Scientist: The target is a YdhG-like domain-containing protein from Cohaesibacter.

Target sequence: MTQSLDKMSKDVEAAFAAFPDPARMALLTVRRWIHEIAGARSDVGAIHEEVKWGQPSFATRPKTGCPIRLGMPKDGRSAALYVPCQSKLIAQLREHYDASPPANWQFEGKRAIHFDPTKPLPETELRHAITLGLTYYSAKRD

Starting minibinder: SVDPSNMSLKELKSYLLSLVYEFKEKGVEKTEAHKILKEQIKIAEKALEERYGEEVIDDIKDFIDLAMYELED

Predicted complex (target, then binder):
Amino acid sequence: MTQSLDKMSKDVEAAFAAFPDPARMALLTVRRWIHEIAGARSDVGAIHEEVKWGQPSFATRPKTGCPIRLGMPKDGRSAALYVPCQSKLIAQLREHYDASPPANWQFEGKRAIHFDPTKPLPETELRHAITLGLTYYSAKRD
Amino acid sequence: SVDPSNMSLKELKSYLLSLVYEFKEKGVEKTEAHKILKEQIKIAEKALEERYGEEVIDDIKDFIDLAMYELED
Repeated sequence: MTQSLDKMSKDVEAAFAAFPDPARMALLTVRRWIHEIAGARSDVGAIHEEVKWGQPSFATRPKTGCPIRLGMPKDGRSAALYVPCQSKLIAQLREHYDASPPANWQFEGKRAIHFDPTKPLPETELRHAITLGLTYYSAKRD
Repeated sequence: SVDPSNMSLKELKSYLLSLVYEFKEKGVEKTEAHKILKEQIKIAEKALEERYGEEVIDDIKDFIDLAMYELED
């Protein structure tokens, strides 16, 4: 799919281009899921992309969610989805998946989900994490 | 006048947060605010990593990112 990505700023485009394959392609796939989820849900604000600390960052306007970042951990091989370490998202996901951990999925600390970009991506589980992130503040009203 | 490399972790977080509030109050453009914060963190980076391990810088960056995001209108 080459349509709809023409709004990527030069800085965001450069940040994705700097990732080596296969991580770059996997992270672009996760980017697509972020936009698909936001576009399909009335409780998620418009996605605003920027580069923070050298990493693509996704925020919502209005603030329905917390910021999400994409990048590579220091191991140089994995791809990662990051959420703020002060959020409770990683703890929530750990509890949810405790009994049945997803394939190709490792939690790191309080801020990261790592996955191997050379293997099938855990799409259902990554979409779940993205949804929780994009509705972080809307969901807390419950 | 302030030297981040001599601060404790708690002092650095408080200092950076005070800058975030100042930037909001003065209407500093987001890109410029982020640049200044990045420079301050870089000054302290080596000292903090030596004392607290390499993940501490990521934790500080997350702390600041969320603080800036929460202050946005």

The structures and effects on binding discussed here all come from a model, with nothing measured.

I need a binder at least as good as the starting one. Does I41H+E72D clear that bar?

Colleague: Yes, it is predicted to match it. In the binder's second helix, H41 touches target W53 as isoleucine did. In the tail, the shorter D72 keeps a backbone hydrogen bond to target K63 but loses the salt bridge to target R61. New contacts with target W53, C85 and Q86 may compensate. The starting design remains the parent.

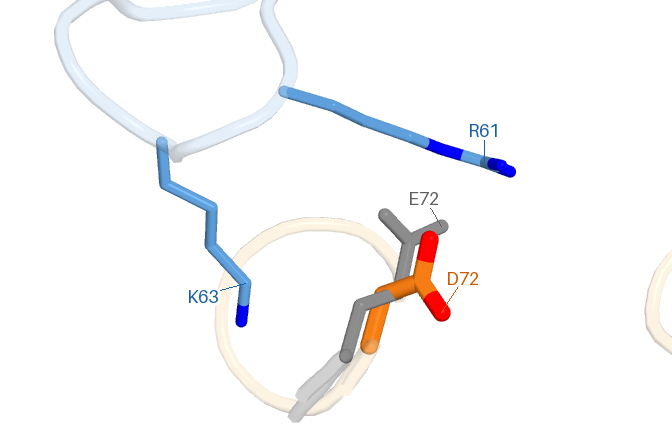
E72D beside target R61 and K63, with the old side chain gray, the new one orange and target residues blue. The close-ups each come from a single predicted structure, whose polar contacts are dashed; some don't hold up in repeat predictions, and the text doesn't count them.

Scientist: Does E70F give the target a stronger partner than the parent?

Colleague: Yes, a stronger one in the prediction. Near the end of the binder's third helix, glutamate hydrogen-bonded to target Y137 and, through the backbone, to target K63. Phenylalanine gives up both bonds but still rests against Y137, which suggests that an aromatic neighbor suits that ring better than a charged one. E70F is carried forward.

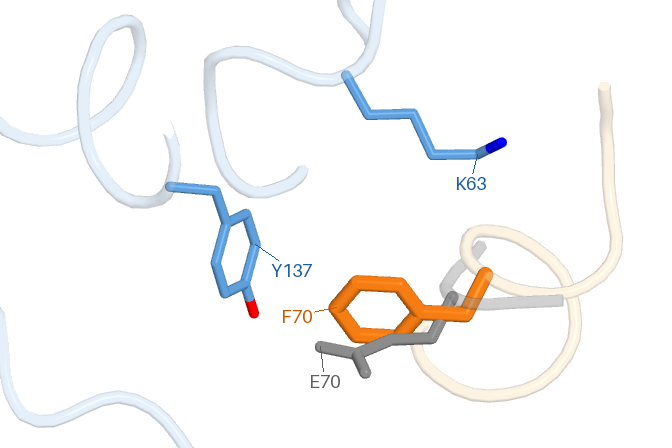
E70F with target K63 and Y137.

Scientist: Is binding preserved in the Y69M+F70M variant?

Colleague: No, predicted binding drops sharply. Binder Y69 lay against target A59, K63, P67 and Y137, with hydrogen bonds to T60 and the G65 backbone, while binder F70 met Y137. The model cannot place this variant reliably, so its contacts are unknown. Losing adjacent rings may remove an anchor. The parent stays.

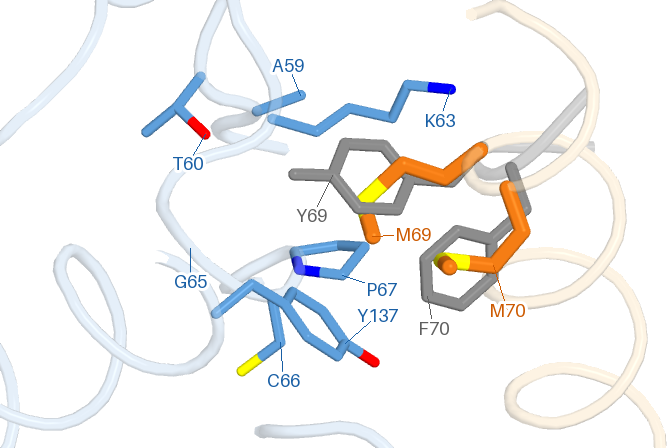
Y69M+F70M with target residues including T60, P67 and Y137.

Scientist: Does K38E+D58Y bind less well than the parent?

Colleague: No, it is predicted to bind better. E38, in the second helix, touches target W53 as lysine did. Y58, in the third, trades a salt bridge with target R111 for contact alone, plausibly because a ring can lie against arginine's flat, charged end. Binder D59 also gains hydrogen bonds to target Q86. Either mutation could be responsible, and both are kept.

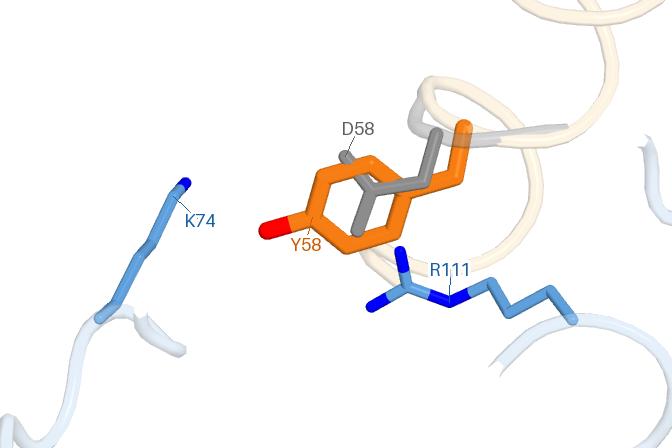
D58Y with target K74 and R111.

Scientist: Is E55K+F63V at least as good as that parent?

Colleague: No, it is predicted to fall short. In the third helix, K55 removes a like-charge pairing with target E108 but finds no lasting partner. V63 only grazes target Q86, as phenylalanine did. Binder D59, however, loses its contacts with target C85 and Q86, so the cost may be indirect. Neither mutation is kept.

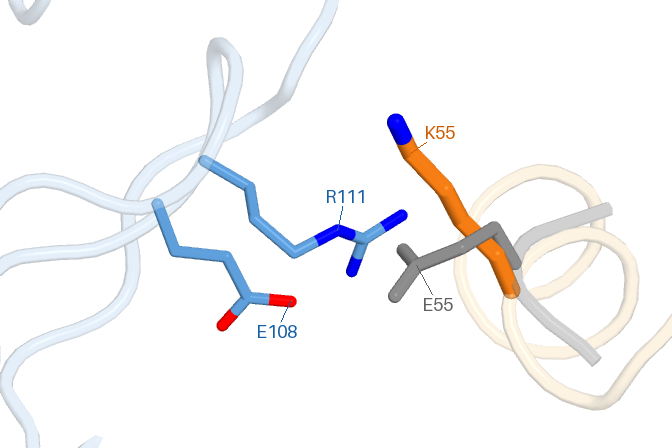
E55K with target E108 and R111.

Scientist: Could you check whether H34Q+Y58W makes a stronger partner?

Colleague: It does, according to the model. Q34, in the second helix, keeps histidine's contacts with target K52 and W53, and its amide adds a hydrogen bond to K52. The broader W58 ring reaches target W53, Q55 and R69 as well as R111. Either addition could explain the gain, and this becomes the parent.

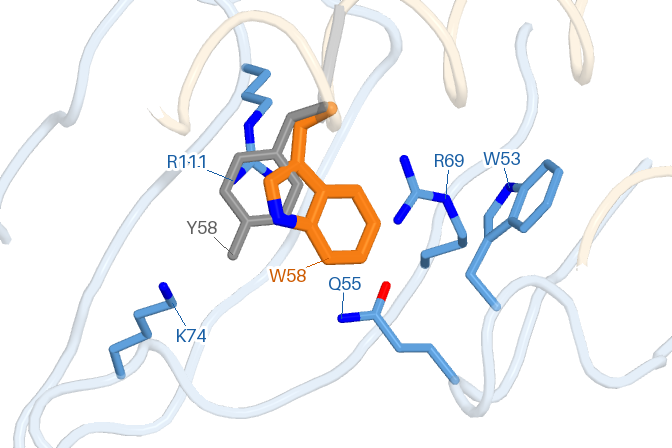
Y58W with target W53, Q55, R69, K74 and R111.

Scientist: Does binding hold up with L66T+D73Q?

Colleague: No, it is predicted to be greatly reduced. Binder L66, in the third helix, fits against target P67, P84 and Q86. The smaller, polar threonine loses P67 and only brushes the others. The binder's last residue has little contact either way, so I suspect the lost nonpolar fit against the prolines. The parent is unchanged.

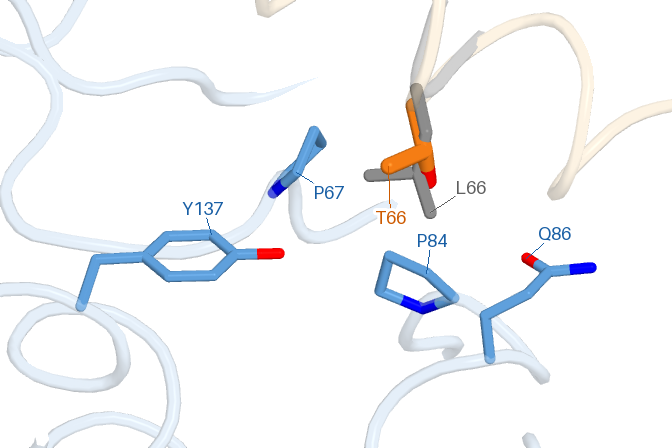
L66T with target P67, P84, Q86 and Y137.

Scientist: Is Y52E+Y69M a weaker binder than the parent?

Colleague: Yes, the model has it weaker. Binder position 52, in the second helix, has no consistent target contact with either residue. M69 still meets target K63, P67 and Y137 but loses A59 and, lacking a hydroxyl, the hydrogen bonds to T60 and G65. That is the likelier cause, and the variant is dropped.

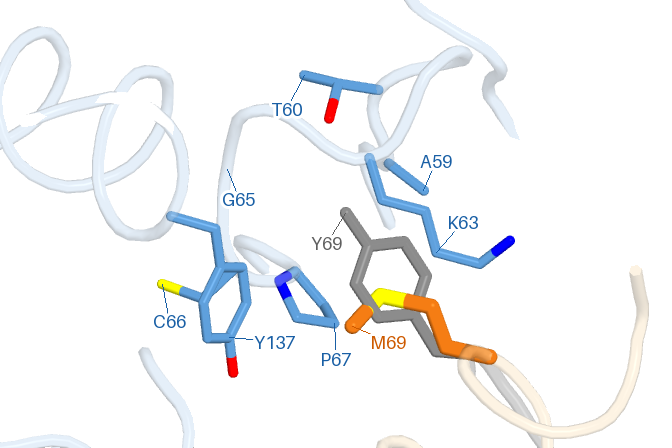
Y69M with target residues including T60, G65 and P67.

Scientist: Does I64Y+Y69H at least match the parent?

Colleague: No, it falls far short in the prediction. In the third helix, Y64 makes fuller contact with target W53 than isoleucine did. But H69 contacts only target K63, perhaps because its ring is too short and polar for tyrosine's niche. Binder Q34 also loses target K52, and binder D65 its packing with W53. Neither mutation stays.

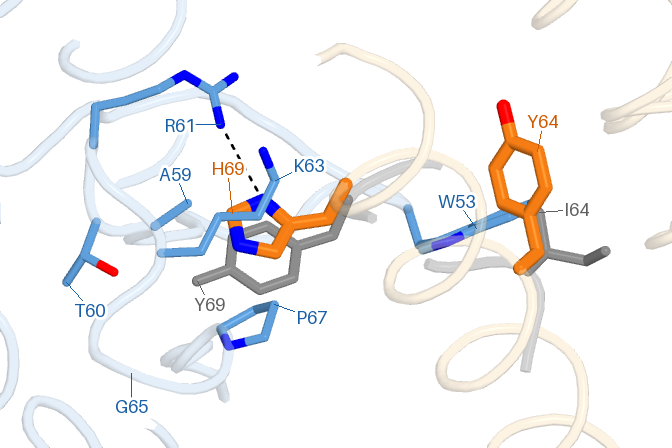
I64Y+Y69H with target residues including W53, T60 and K63.

Scientist: Does Y69M alone give the target a stronger partner?

Colleague: No, a weaker one is predicted. Methionine again keeps target K63, P67 and Y137 while losing A59, T60 and G65, and binder E72 loses its backbone bond to K63. With the mutation isolated, nonpolar bulk appears to replace only part of what tyrosine does. Y69 stays.

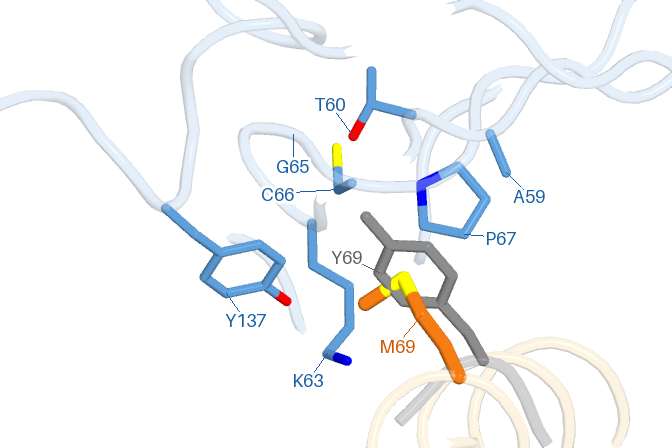
Y69M with target residues including A59, K63 and Y137.

Scientist: Is binding preserved with W58Y+L66V?

Colleague: No, the predicted loss is large. Y58 retains target R111 but gives up W53, Q55 and R69. V66 retains target P84 but no longer reaches P67 or Q86. Both side chains shrink, so this variant cannot say which matters more. The parent stands.

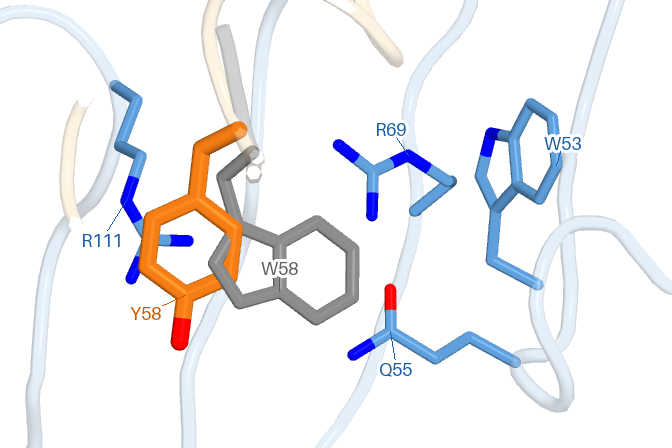
W58Y with target W53, Q55, R69 and R111.

Scientist: Does E49Q+Y69M bind less well?

Colleague: No, about as well by the model's estimate. M69 loses the same hydrogen bonds as before. In the second helix, E49 only skimmed target K74, and Q49 has no regular partner. Binder E55 no longer sits near the like charge of target E108, but the contacts don't clearly explain why methionine is tolerated here. The parent is retained.

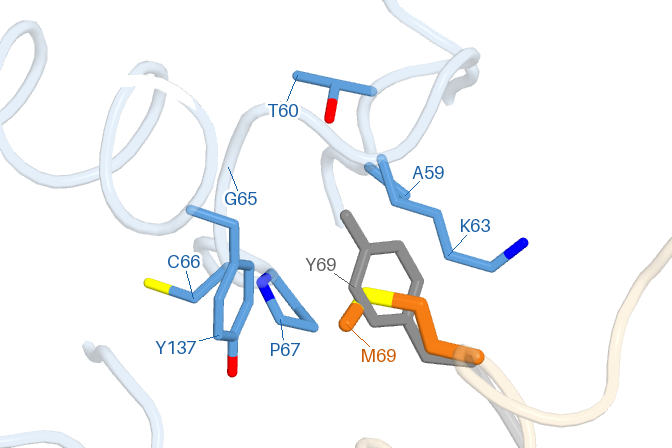
Y69M with target residues including T60, K63 and P67.

Scientist: Does E38K+K61M reach the parent's level?

Colleague: No, it is predicted to be far worse. K38 hardly reaches target W53, where glutamate sat snugly. M61, in the third helix, touches W53 as lysine did. Binder I41 loses W53 too, and binder E55 and W58 lose contacts with target R111 and R69, respectively. The charge changes may unsettle the helices around W53, though I cannot separate them. Both are discarded.

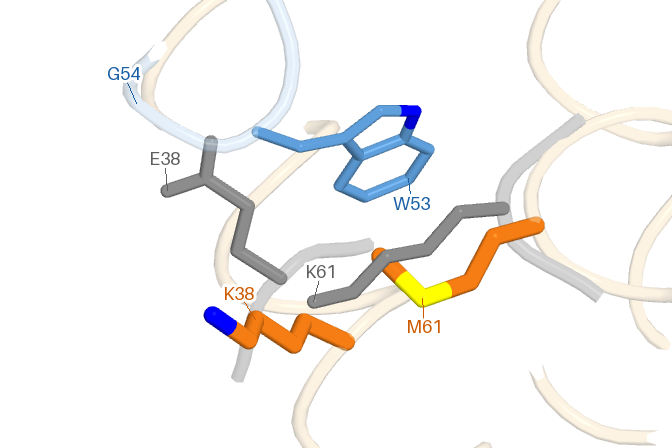
E38K+K61M with target W53 and G54.

Scientist: Would I41V+W58Y be a stronger partner?

Colleague: Yes, it is predicted to be stronger. The smaller V41 still touches target W53, and binder E38 gains a hydrogen bond to that residue's backbone. Y58 keeps only target R111, and binder Q34, E55 and D65 each lose a polar interaction. Perhaps smaller side chains let W53 settle better, although the contacts only partly explain the gain. This is the new parent.

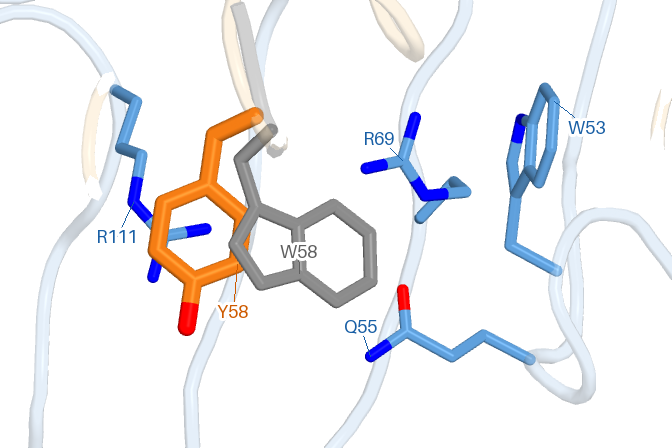
W58Y with target W53, Q55, R69 and R111.

Scientist: Does E38Q+K61E preserve binding?

Colleague: No, modelled binding is much reduced. Both positions still touch target W53, but Q38 lacks glutamate's hydrogen bond to its backbone, and binder V41 loses contact with it. Binder E61 also adds a negative charge near the binder's own D62 and D65. Changing E38 and K61 together again seems to disturb this cluster, so both stay as they were.

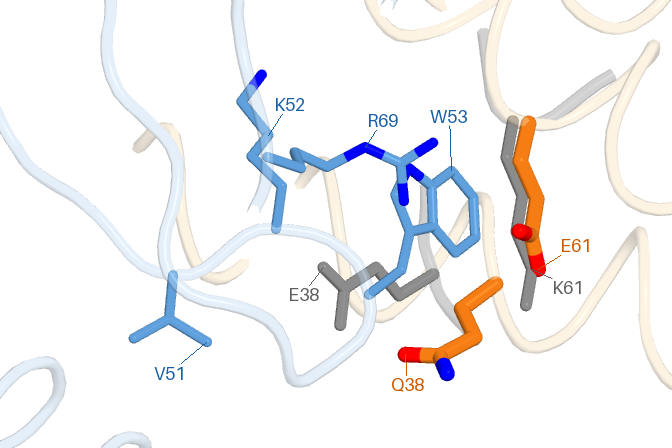
E38Q+K61E with target V51, K52, W53 and R69.

Scientist: Does L66V alone bind less well than the parent?

Colleague: Yes, far less well in the prediction. Valine keeps target P84 and loses P67 and Q86. Since it is nonpolar, leucine's advantage is probably its reach. That also fits the threonine result and suggests L66V drove the loss in W58Y+L66V. L66 stays.

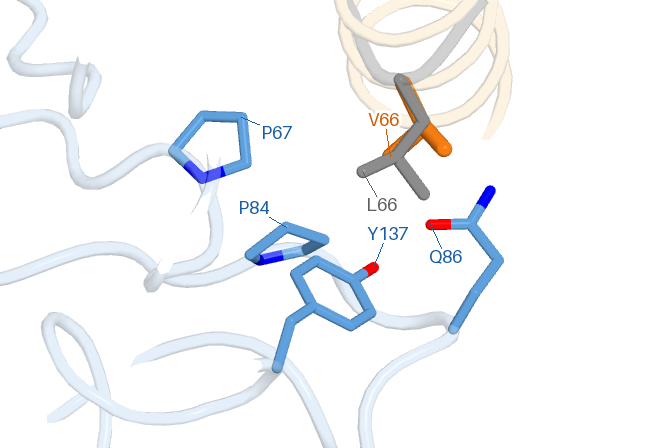
L66V with target P67, P84, Q86 and Y137.

Scientist: And is Y52E alone as good as the parent?

Colleague: Yes, it is predicted to match it. Neither residue engages the target consistently, which fits Y69M being the costly part of Y52E+Y69M. With no gain, the parent stays.

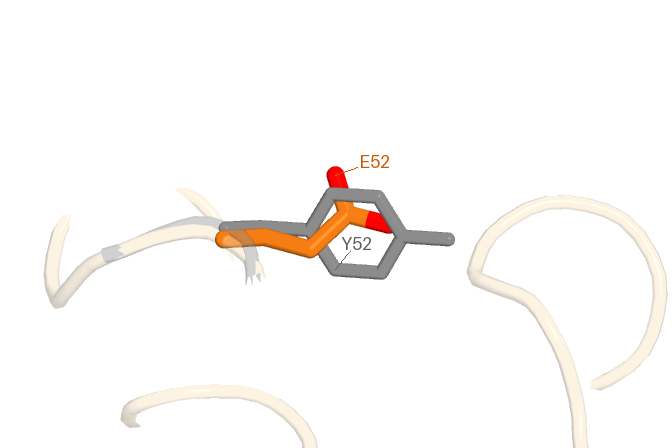
Y52E, with no target residue close enough to be drawn.

Scientist: Which design is best overall?

Colleague: The one carrying H34Q+K38E+I41V+D58Y+E70F. It is predicted to bind far better than the start, and the model is confident in its interface.

Final sequence: SVDPSNMSLKELKSYLLSLVYEFKEKGVEKTEAQKILEEQVKIAEKALEERYGEEVIYDIKDFIDLAMYFLED

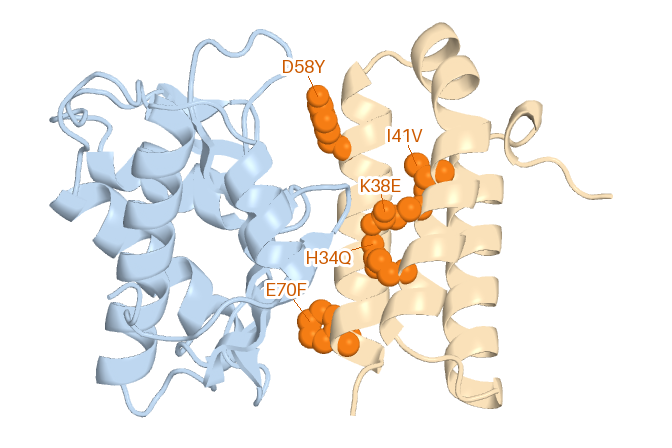
The final complex, with the target pale blue, the binder pale orange and side chains that differ from the start as orange spheres.

Scientist: What does this target want from a binder?

Colleague: The predictions favor a third helix with leucine at 66, long enough to span target P67 and P84, and tyrosine at 69, which combines packing with hydrogen bonds to target T60 and G65. They favor phenylalanine at 70 against target Y137. An aromatic at 58 beside target R111 also features in the improved designs, though it is never changed alone.

Target W53 is surrounded by binder E38, V41, K61, I64 and D65, and the predictions favor keeping the E38 and K61 pairing. Binder D62 and D65 form salt bridges with target R69, and binder D59 hydrogen-bonds to target Q86, though these aspartates are untested. Binder position 52 tolerates glutamate.

The changes to avoid are shortening L66, replacing the charges at binder positions 38 and 61 together, and removing Y69, whose replacement lowers predicted binding in all but one variant.